Interviewer: A phenylalanine stands out on the helix near the end of our target, an excisionase family DNA binding protein from an unclassified Frigoribacterium.

The target sequence is: MSAETLPARMTVKQVAAEFGKHPDTVRKACESGELFATQRIKGGRWSIRPDSVDHWLDGTPDPAREAHQRFAATV

The starting minibinder, 86 residues long, is: SDREEKISEYFTELIDLVKQGDVEGIVTVARQLRQIVKNPEVRRLFERIEDAAEKGDIDTIKALLRRIYELAGGSDIDYAERIRSL

Predicted starting complex, target first:
């Protein structure tokens, strides 16, 4: 399944299935900040953009994380 | 940082609460955001969101969220997508 057909937001389970990773690996990456993801509540489900997964796997800076940091710095 | 994380969590939650029309949740989260933002113009906009939520005026809240997003630079693709769906 290509990135064009993926949901705009993915769960840990969806990322694990689509990108061939163990769910624990994906969850730990979200928790550590290696994979940019958002939670509505602490300890709740992770909401992950497919583009962020690509940056995580490539080891490249994630523009979405950088934009969130800029927003926080401005407000 | 802790402030950065709280802003991300609270602003994401606020957008979702507005989609739901949860006026009590909106007041609570907007108040928490107002306490941690440093920009006085943004702080005033969150105050106005609180006031609009007490009146149930969701349309005003949506407009105020868009103003905050634009004031902050208008370049955050994640927030833009979330706000567009309001």
């Amino acid at each position: 399944m290509s990135a064009e057909t993926l949901p705009a937001r993915m769960t840990v389970k969806q990322v694990a299935a689509e990108f061939g990773k163990h769910p624990d690996t994906v969850r730990k990456a979200c928790e550590s900040g290696e994979l940019f993801a958002t939670q509505r509540i602490k300890g709740g489900r992770w909401s992950i953009r497919p583009d962020s997964v690509d940056h995580w796997l490539d080891g490249t800076p994630d523009p979405a994380r950088e934009a969130h940091q800029r927003f926080a710095a401005t407000v | 940082s802790d402030r950065e994380e709280k802003i991300s969590e609270y602003f994401t939650e606020l957008i979702d609460l507005v989609k739901q029309g949860d006026v009590e949740g909106i007041v609570t989260v907007a108040r928490q955001l107002r306490q941690i933002v440093k920009n006085p113009e943004v702080r005033r906009l969150f105050e106005r969101i609180e006031d609009a939520a007490e009146k149930g005026d969701i349309d005003t809240i949506k407009a105020l969220l868009r103003r905050i997003y634009e004031l902050a630079g208008g370049s955050d693709i994640d927030y833009a997508e979330r706000i567009r769906s309001l």

What surrounds that phenylalanine?

Designer: The target's Phe71 lies between His68 and the terminal Val75, and nearby loops present Arg9, Arg40 and Arg49. All structures here are computed, and each verdict reflects a predicted interface rather than a measured affinity.

Interviewer: Suppose the starting binder acquires Tyr79→Gln + Glu81→Asp. Which way does binding move?

Designer: Downward, the prediction says. Tyr79 rests against the target's His68 and Phe71, while Glu81 forms salt bridges with its Arg9 and Arg49. The edited binder has no reliable pose, so I can only infer that losing the ring or shortening the acid is costly.

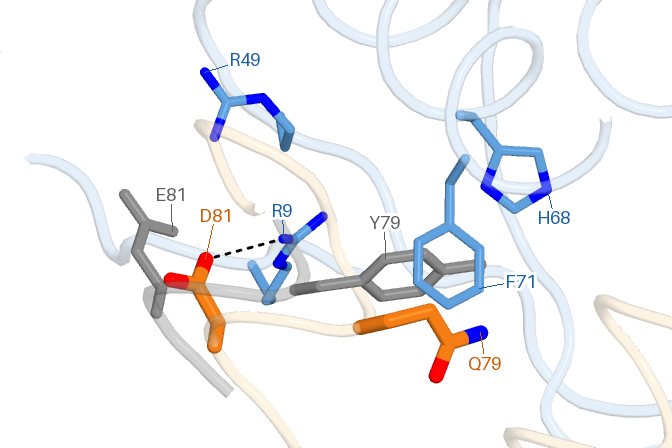
Glu81→Asp and Tyr79→Gln beside target Arg9, Arg49, His68 and Phe71, with old side chains gray, new ones orange and target residues blue. Each close-up shows one of several predicted models, with close polar atoms joined by dashes; the text follows the consensus of the predictions, so the two can differ.

Interviewer: How would Val42→Phe + Asp78→Asn change engagement with the target?

Designer: It weakens predicted engagement, leaving the placement uncertain. Asp78 pairs with target Arg9 and hydrogen-bonds to target His68, and asparagine lacks its charge. Phenylalanine may also crowd the spot where Val42 meets target Val75.

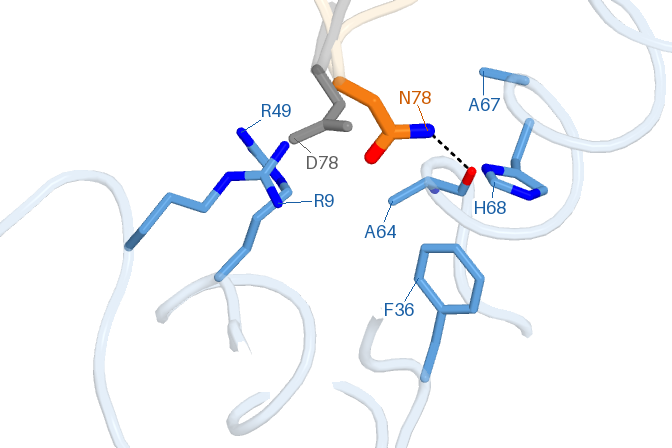
Asp78→Asn with target Arg9, Arg49 and His68.

Interviewer: Before I order Arg3→Trp + Arg82→Glu, does it hurt binding?

Designer: Yes, predicted binding suffers badly, and no convincing pose emerges. Arg3, in helix 1, hydrogen-bonds to the backbone of target Ala72. Arg82, in helix 5, bonds to target Thr38 and lies against target Arg9. An acid looks attractive beside that positive charge, yet this pair of edits shows no benefit.

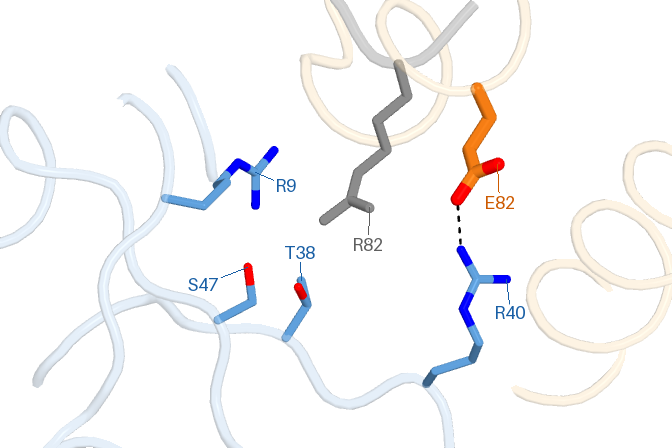
Arg82→Glu with target Arg9, Thr38, Arg40 and Ser47.

Interviewer: If the running best takes Ser8→Ala + Val37→Ala, where does binding go?

Designer: Probably nowhere; the prediction stays about flat, so the starting design remains. Position 8 loses its hydrogen bond to target His68, but binder Asp76 gains one, perhaps compensating. The smaller Ala37 still reaches target Val75.

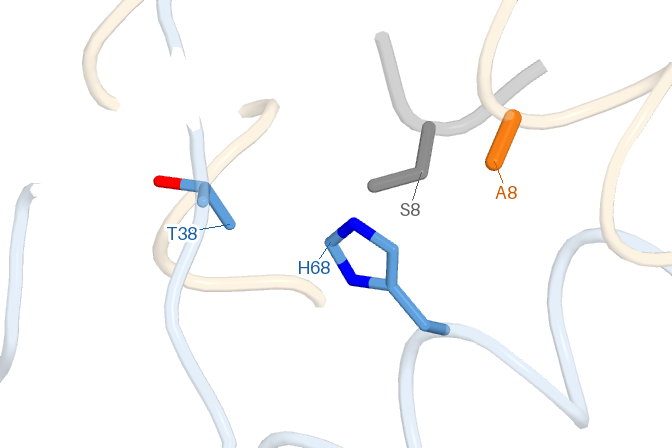
Ser8→Ala with target Thr38 and His68.

Interviewer: What does Asp78→His + Arg82→Asp do to engagement?

Designer: It weakens it in the model, which finds no dependable pose. The edits remove the acid paired with target Arg9 and the long side chain reaching target Thr38. An acid at 82 apparently cannot make up for both.

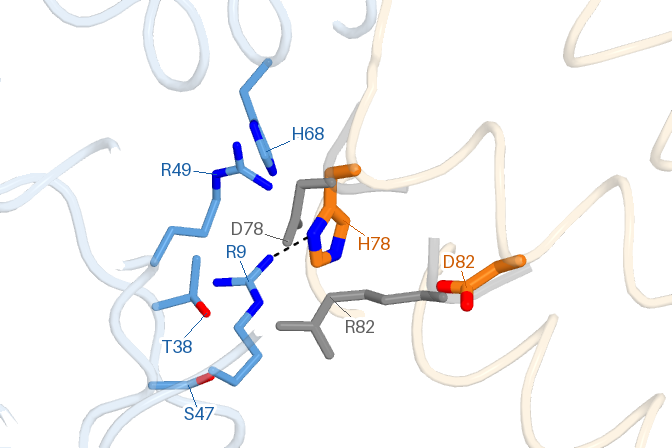
Asp78→His and Arg82→Asp with target Arg9, Thr38, Arg49 and His68.

Interviewer: Would Glu9→Arg + Asp16→Trp hurt binding?

Designer: No, it is predicted to help, and this design becomes the running best. Both helix 1 acids only graze the target's loop around Arg40. Now binder Arg9 lies along target Gln39 and Lys42, Trp16 covers target Arg40, and binder Thr12 joins it there. Arginine offers a broad flat face to an aromatic ring, so added packing plausibly matters more than charge here.

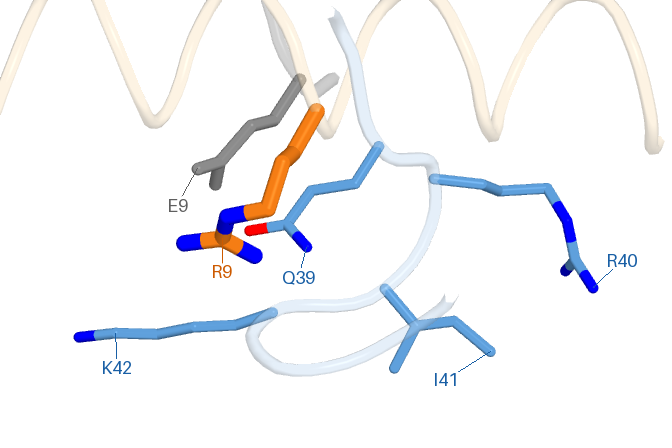
Glu9→Arg with target Gln39, Arg40, Ile41 and Lys42.

Interviewer: Say the running best acquires Asn39→Val + Ala72→Leu. Up or down?

Designer: Sharply down, by prediction. Valine keeps the backbone bond to target Val75 but cannot make Asn39's hydrogen bond to the backbone of target Thr74. Leu72, in helix 4, adds target Val75 to its contacts with Phe71 and Thr74. The lost bond or crowding by leucine could be responsible.

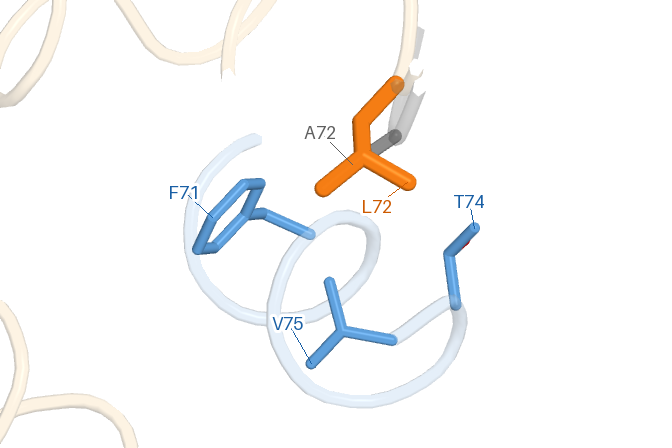
Ala72→Leu with target Phe71, Thr74 and Val75.

Interviewer: How does Tyr69→Phe + Tyr79→Phe affect engagement?

Designer: It strengthens predicted engagement, and both edits carry forward. Position 69 goes from brushing target Phe71 to packing against it, while Phe79 stays on target His68 and Phe71. Dropping the hydroxyls may suit this largely nonpolar patch. Binder Ile77 also reaches target Pro63, and Arg82 gains a hydrogen bond to target Ser47.

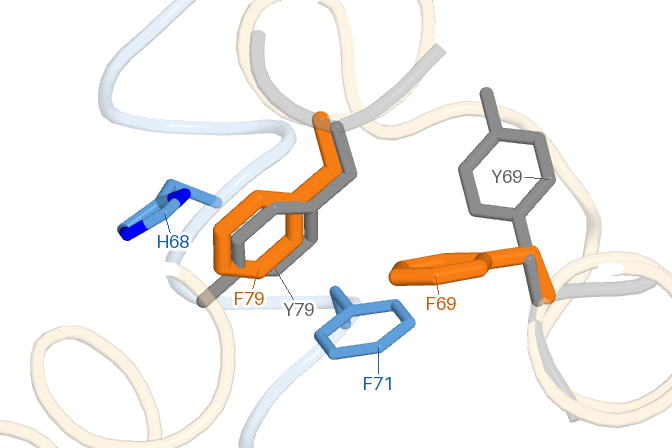
Tyr79→Phe and Tyr69→Phe with target His68 and Phe71.

Interviewer: Before Glu81→Val + Arg82→Met goes on the order sheet, is it harmful?

Designer: Yes, severely so in the prediction. Glu81 gives up its salt bridges to target Arg9 and Arg49, and Arg82 its bonds to target Thr38 and Ser47. The binder shifts, putting Val81 on target Pro63 and Met82 on target Ala67 and His68. Those polar contacts seem to hold helix 5 in position.

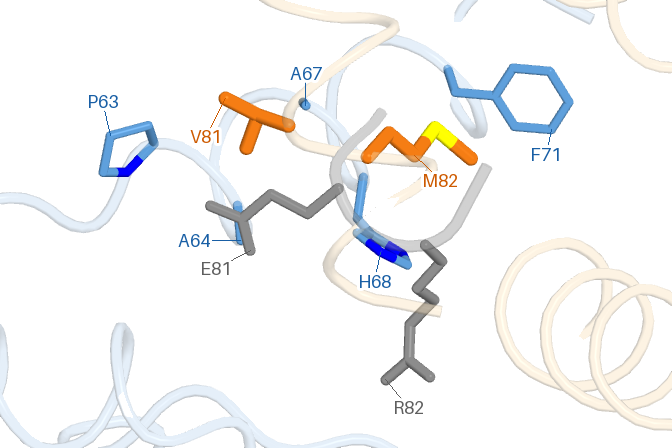
Arg82→Met and Glu81→Val with target Pro63, Ala64, Ala67, His68 and Phe71, the old binder overlaid on the new pose.

Interviewer: Which direction would Arg9→His + Asp78→Thr take the running best?

Designer: Far downward, most likely, with no trustworthy pose. Histidine has less reach than the binder arginine lying along target Gln39 and Lys42, and threonine cannot form Asp78's salt bridge to target Arg9. Either loss could matter.

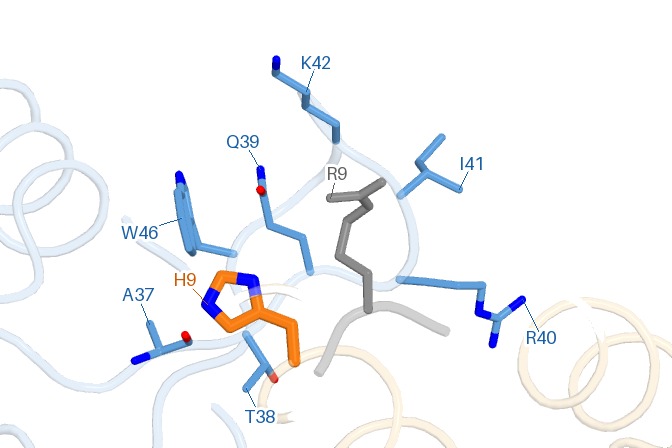
Arg9→His with target Gln39, Arg40, Ile41 and Lys42.

Interviewer: How would engagement respond to Arg3→Lys + Phe11→Glu?

Designer: It weakens greatly in the model, and the pose becomes uncertain. Lysine preserves the charge of Arg3, which bonds to the backbone of target Ala72. Glutamate puts a charge where Phe11 meets target Phe71. I suspect that harsher edit, though neither is tested alone.

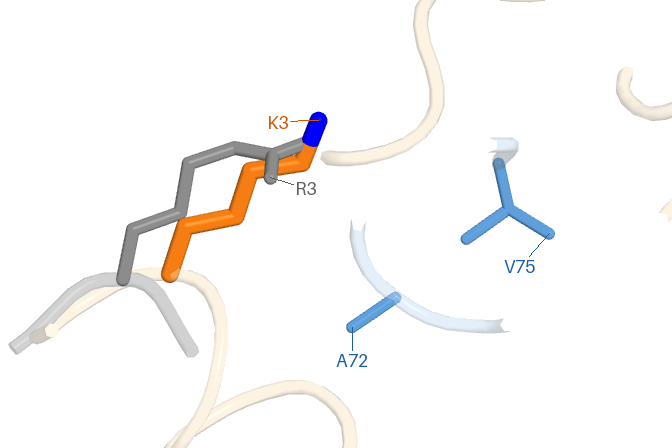
Arg3→Lys with target Ala72 and Val75.

Interviewer: Does Ile7→Ala + Glu13→Lys cost us binding?

Designer: Yes, a great deal, as predicted. Ile7 nestles among target Phe71, Ala72 and Val75, whereas alanine only skims Val75. Lys13 still touches target Arg40, but a like charge replaces the salt bridge. Helix 1 thus loses both nonpolar filling and charge pairing.

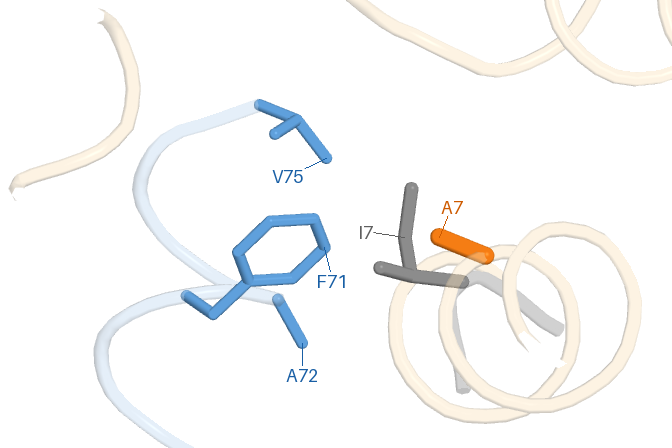
Ile7→Ala with target Phe71, Ala72 and Val75.

Interviewer: Imagine the running best with Phe79→Tyr + Arg82→Asn. Where does binding move?

Designer: Steeply downward, the model suggests. Tyrosine keeps the ring contacts and even adds a hydrogen bond to target His68. The short Asn82, however, hardly reaches target Arg9 and loses the bonds to target Thr38 and Ser47. That loss may dominate, but the restored hydroxyl could contribute.

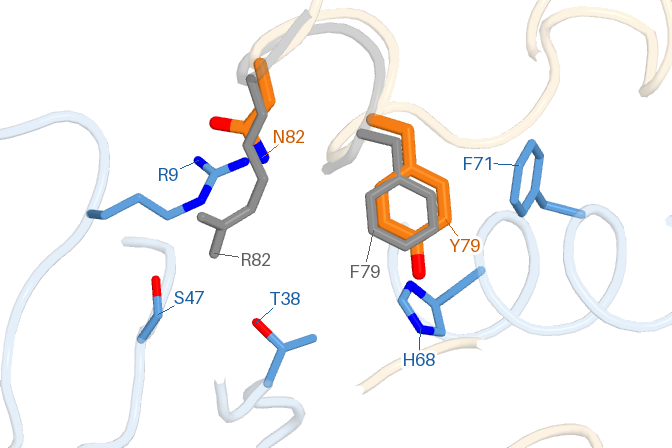
Arg82→Asn and Phe79→Tyr with target Arg9, Thr38, Ser47, His68 and Phe71.

Interviewer: What happens to engagement with Glu4→Pro + Asp76→Gly?

Designer: Predicted engagement falls a long way. Pro4 keeps target Ala72 but loses Gln69, and proline can disturb a helix. In the loop before helix 5, Gly76 trades aspartate's contacts with target His68 and Phe71 for a backbone bond to Ala67. Binder Ser8 and Glu13 also lose their polar links, suggesting a wider loosening.

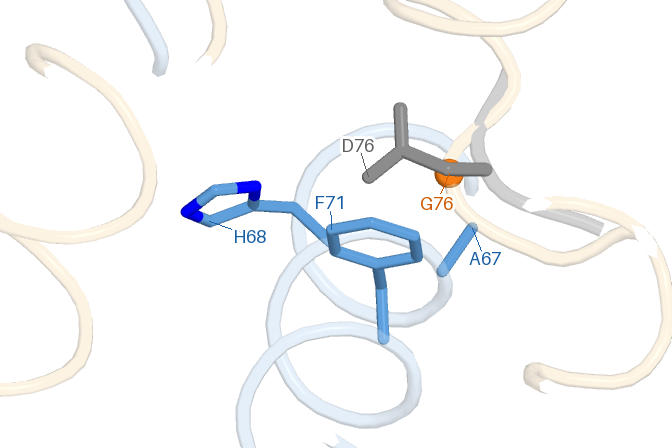
Asp76→Gly with target Ala67, His68 and Phe71.

Interviewer: If I order Val18→Thr + Ser75→Glu, does binding suffer?

Designer: No, the prediction improves, making this design the running best. Loop residue Ser75 scarcely meets target Ala67, whereas the longer, negative glutamate forms a salt bridge with target Arg70. Position 18 has no lasting target contact before or after. The bridge is the visible explanation, although the edits arrive together.

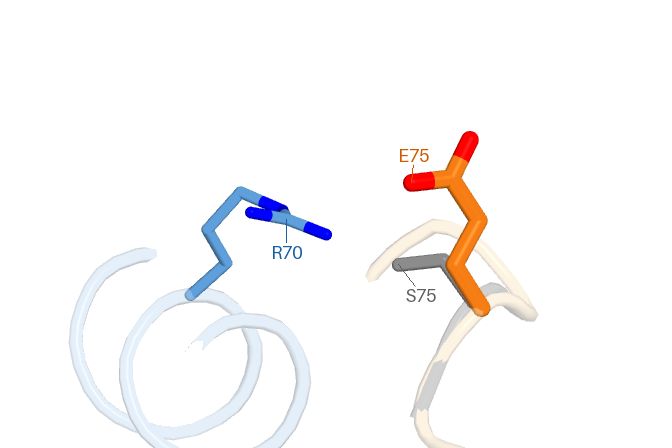
Ser75→Glu with target Arg70.

Interviewer: Give the running best Glu13→Asp + Leu71→Pro. Which way does it go?

Designer: Far down in the prediction, with no settled pose. Aspartate may be too short for Glu13's salt bridge to target Arg40. Leu71 only brushes target Thr74, but proline could distort helix 4, right beside binder Ala72.

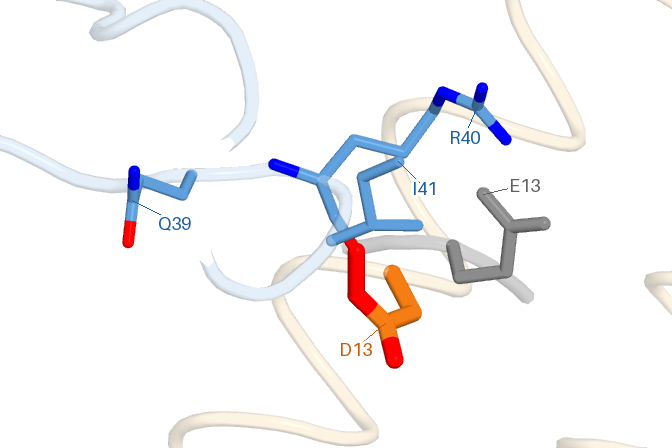
Glu13→Asp with target Gln39, Arg40 and Ile41.

Interviewer: How would Lys38→Arg + Glu75→Gly alter engagement?

Designer: It leaves predicted engagement about unchanged, so the running best stays. Position 38 bonds to target Val75 through its backbone, which arginine preserves. Glycine loses the salt bridge to target Arg70, so that bridge looks dispensable, at least alongside Arg38, and may not explain the earlier gain.

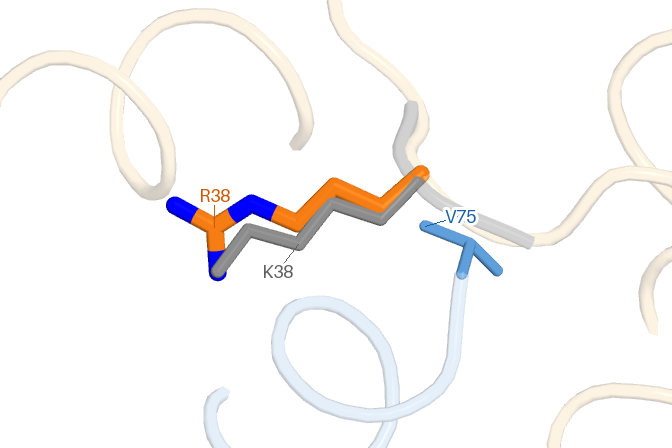
Lys38→Arg with target Val75.

Interviewer: Is Glu13→Leu + Trp16→Thr bad for binding?

Designer: Yes, predicted binding drops. Both new side chains still touch target Arg40, but leucine cannot pair with its charge and threonine offers much less surface than tryptophan. Merely touching that arginine appears insufficient.

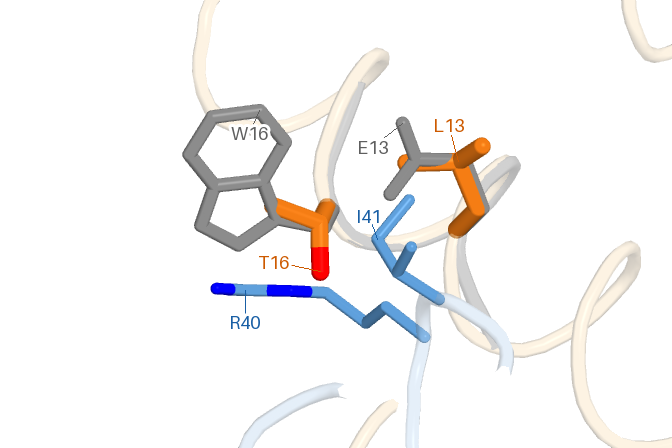
Glu13→Leu and Trp16→Thr with target Arg40 and Ile41.

Interviewer: And if the running best acquires Thr12→Ser + Lys38→Ala?

Designer: Binding most likely moves downward. Without threonine's methyl group, Ser12 has little contact with target Arg40. Ala38 keeps the backbone bond to target Val75, while binder Arg82 loses its bond to target Ser47. Thinner packing may contribute, but the contacts do not settle the cause.

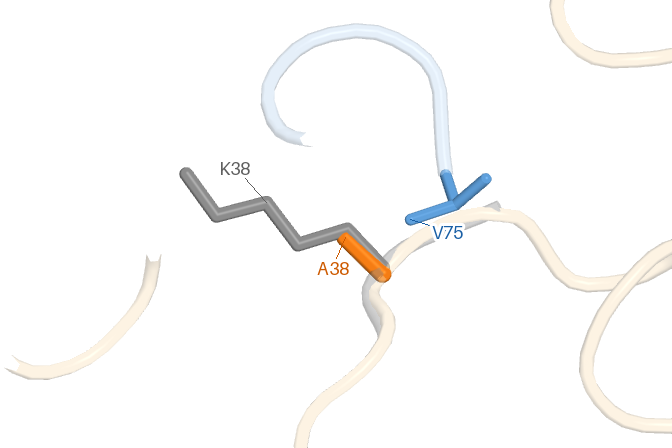
Lys38→Ala with target Val75.

Interviewer: Which design comes out best overall?

Designer: The one carrying Glu9→Arg + Asp16→Trp + Val18→Thr + Tyr69→Phe + Ser75→Glu + Tyr79→Phe. It is predicted to bind far better than the start, with a confidently modelled interface.

Its sequence is: SDREEKISRYFTELIWLTKQGDVEGIVTVARQLRQIVKNPEVRRLFERIEDAAEKGDIDTIKALLRRIFELAGGEDIDFAERIRSL

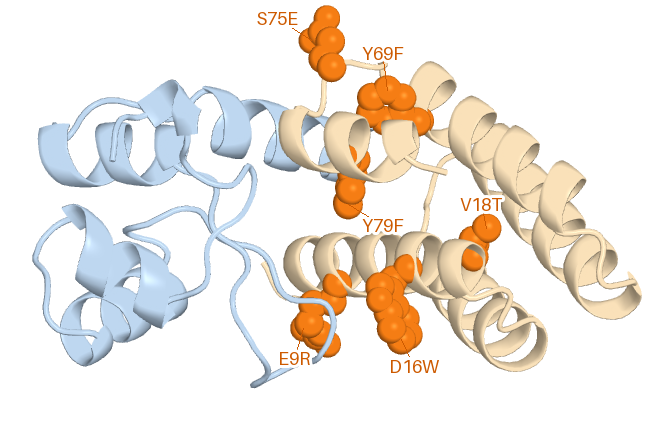
The whole final complex, target pale blue and binder pale orange, with side chains that differ from the start as orange spheres.

Interviewer: So what does this target want from a binder?

Designer: The edits come in pairs, so individual preferences are inferences. Around the target's Phe71, the predictions favor nonpolar side chains: binder Ile7 and Phe11, phenylalanines at 69 and 79, and a small Ala72. Binder Asp76 engages neighbouring target His68, and the loop holding Lys38 and Asn39 meets target Val75 backbone to backbone.

At the target's Arg40 loop, they favor broad packing from binder Arg9, Thr12 and Trp16, with Glu13 supplying the opposite charge. At the target's Arg9, they favor binder acids Asp78 and Glu81, with Arg82 reaching target Thr38 and Ser47 despite the like charge nearby. Binder positions 8, 37 and 75 look more forgiving.

The predictions argue against removing those acids at 13, 78 and 81, replacing Arg82, shrinking or charging the nonpolar residues around target Phe71, and putting proline into the binder's contacting helices.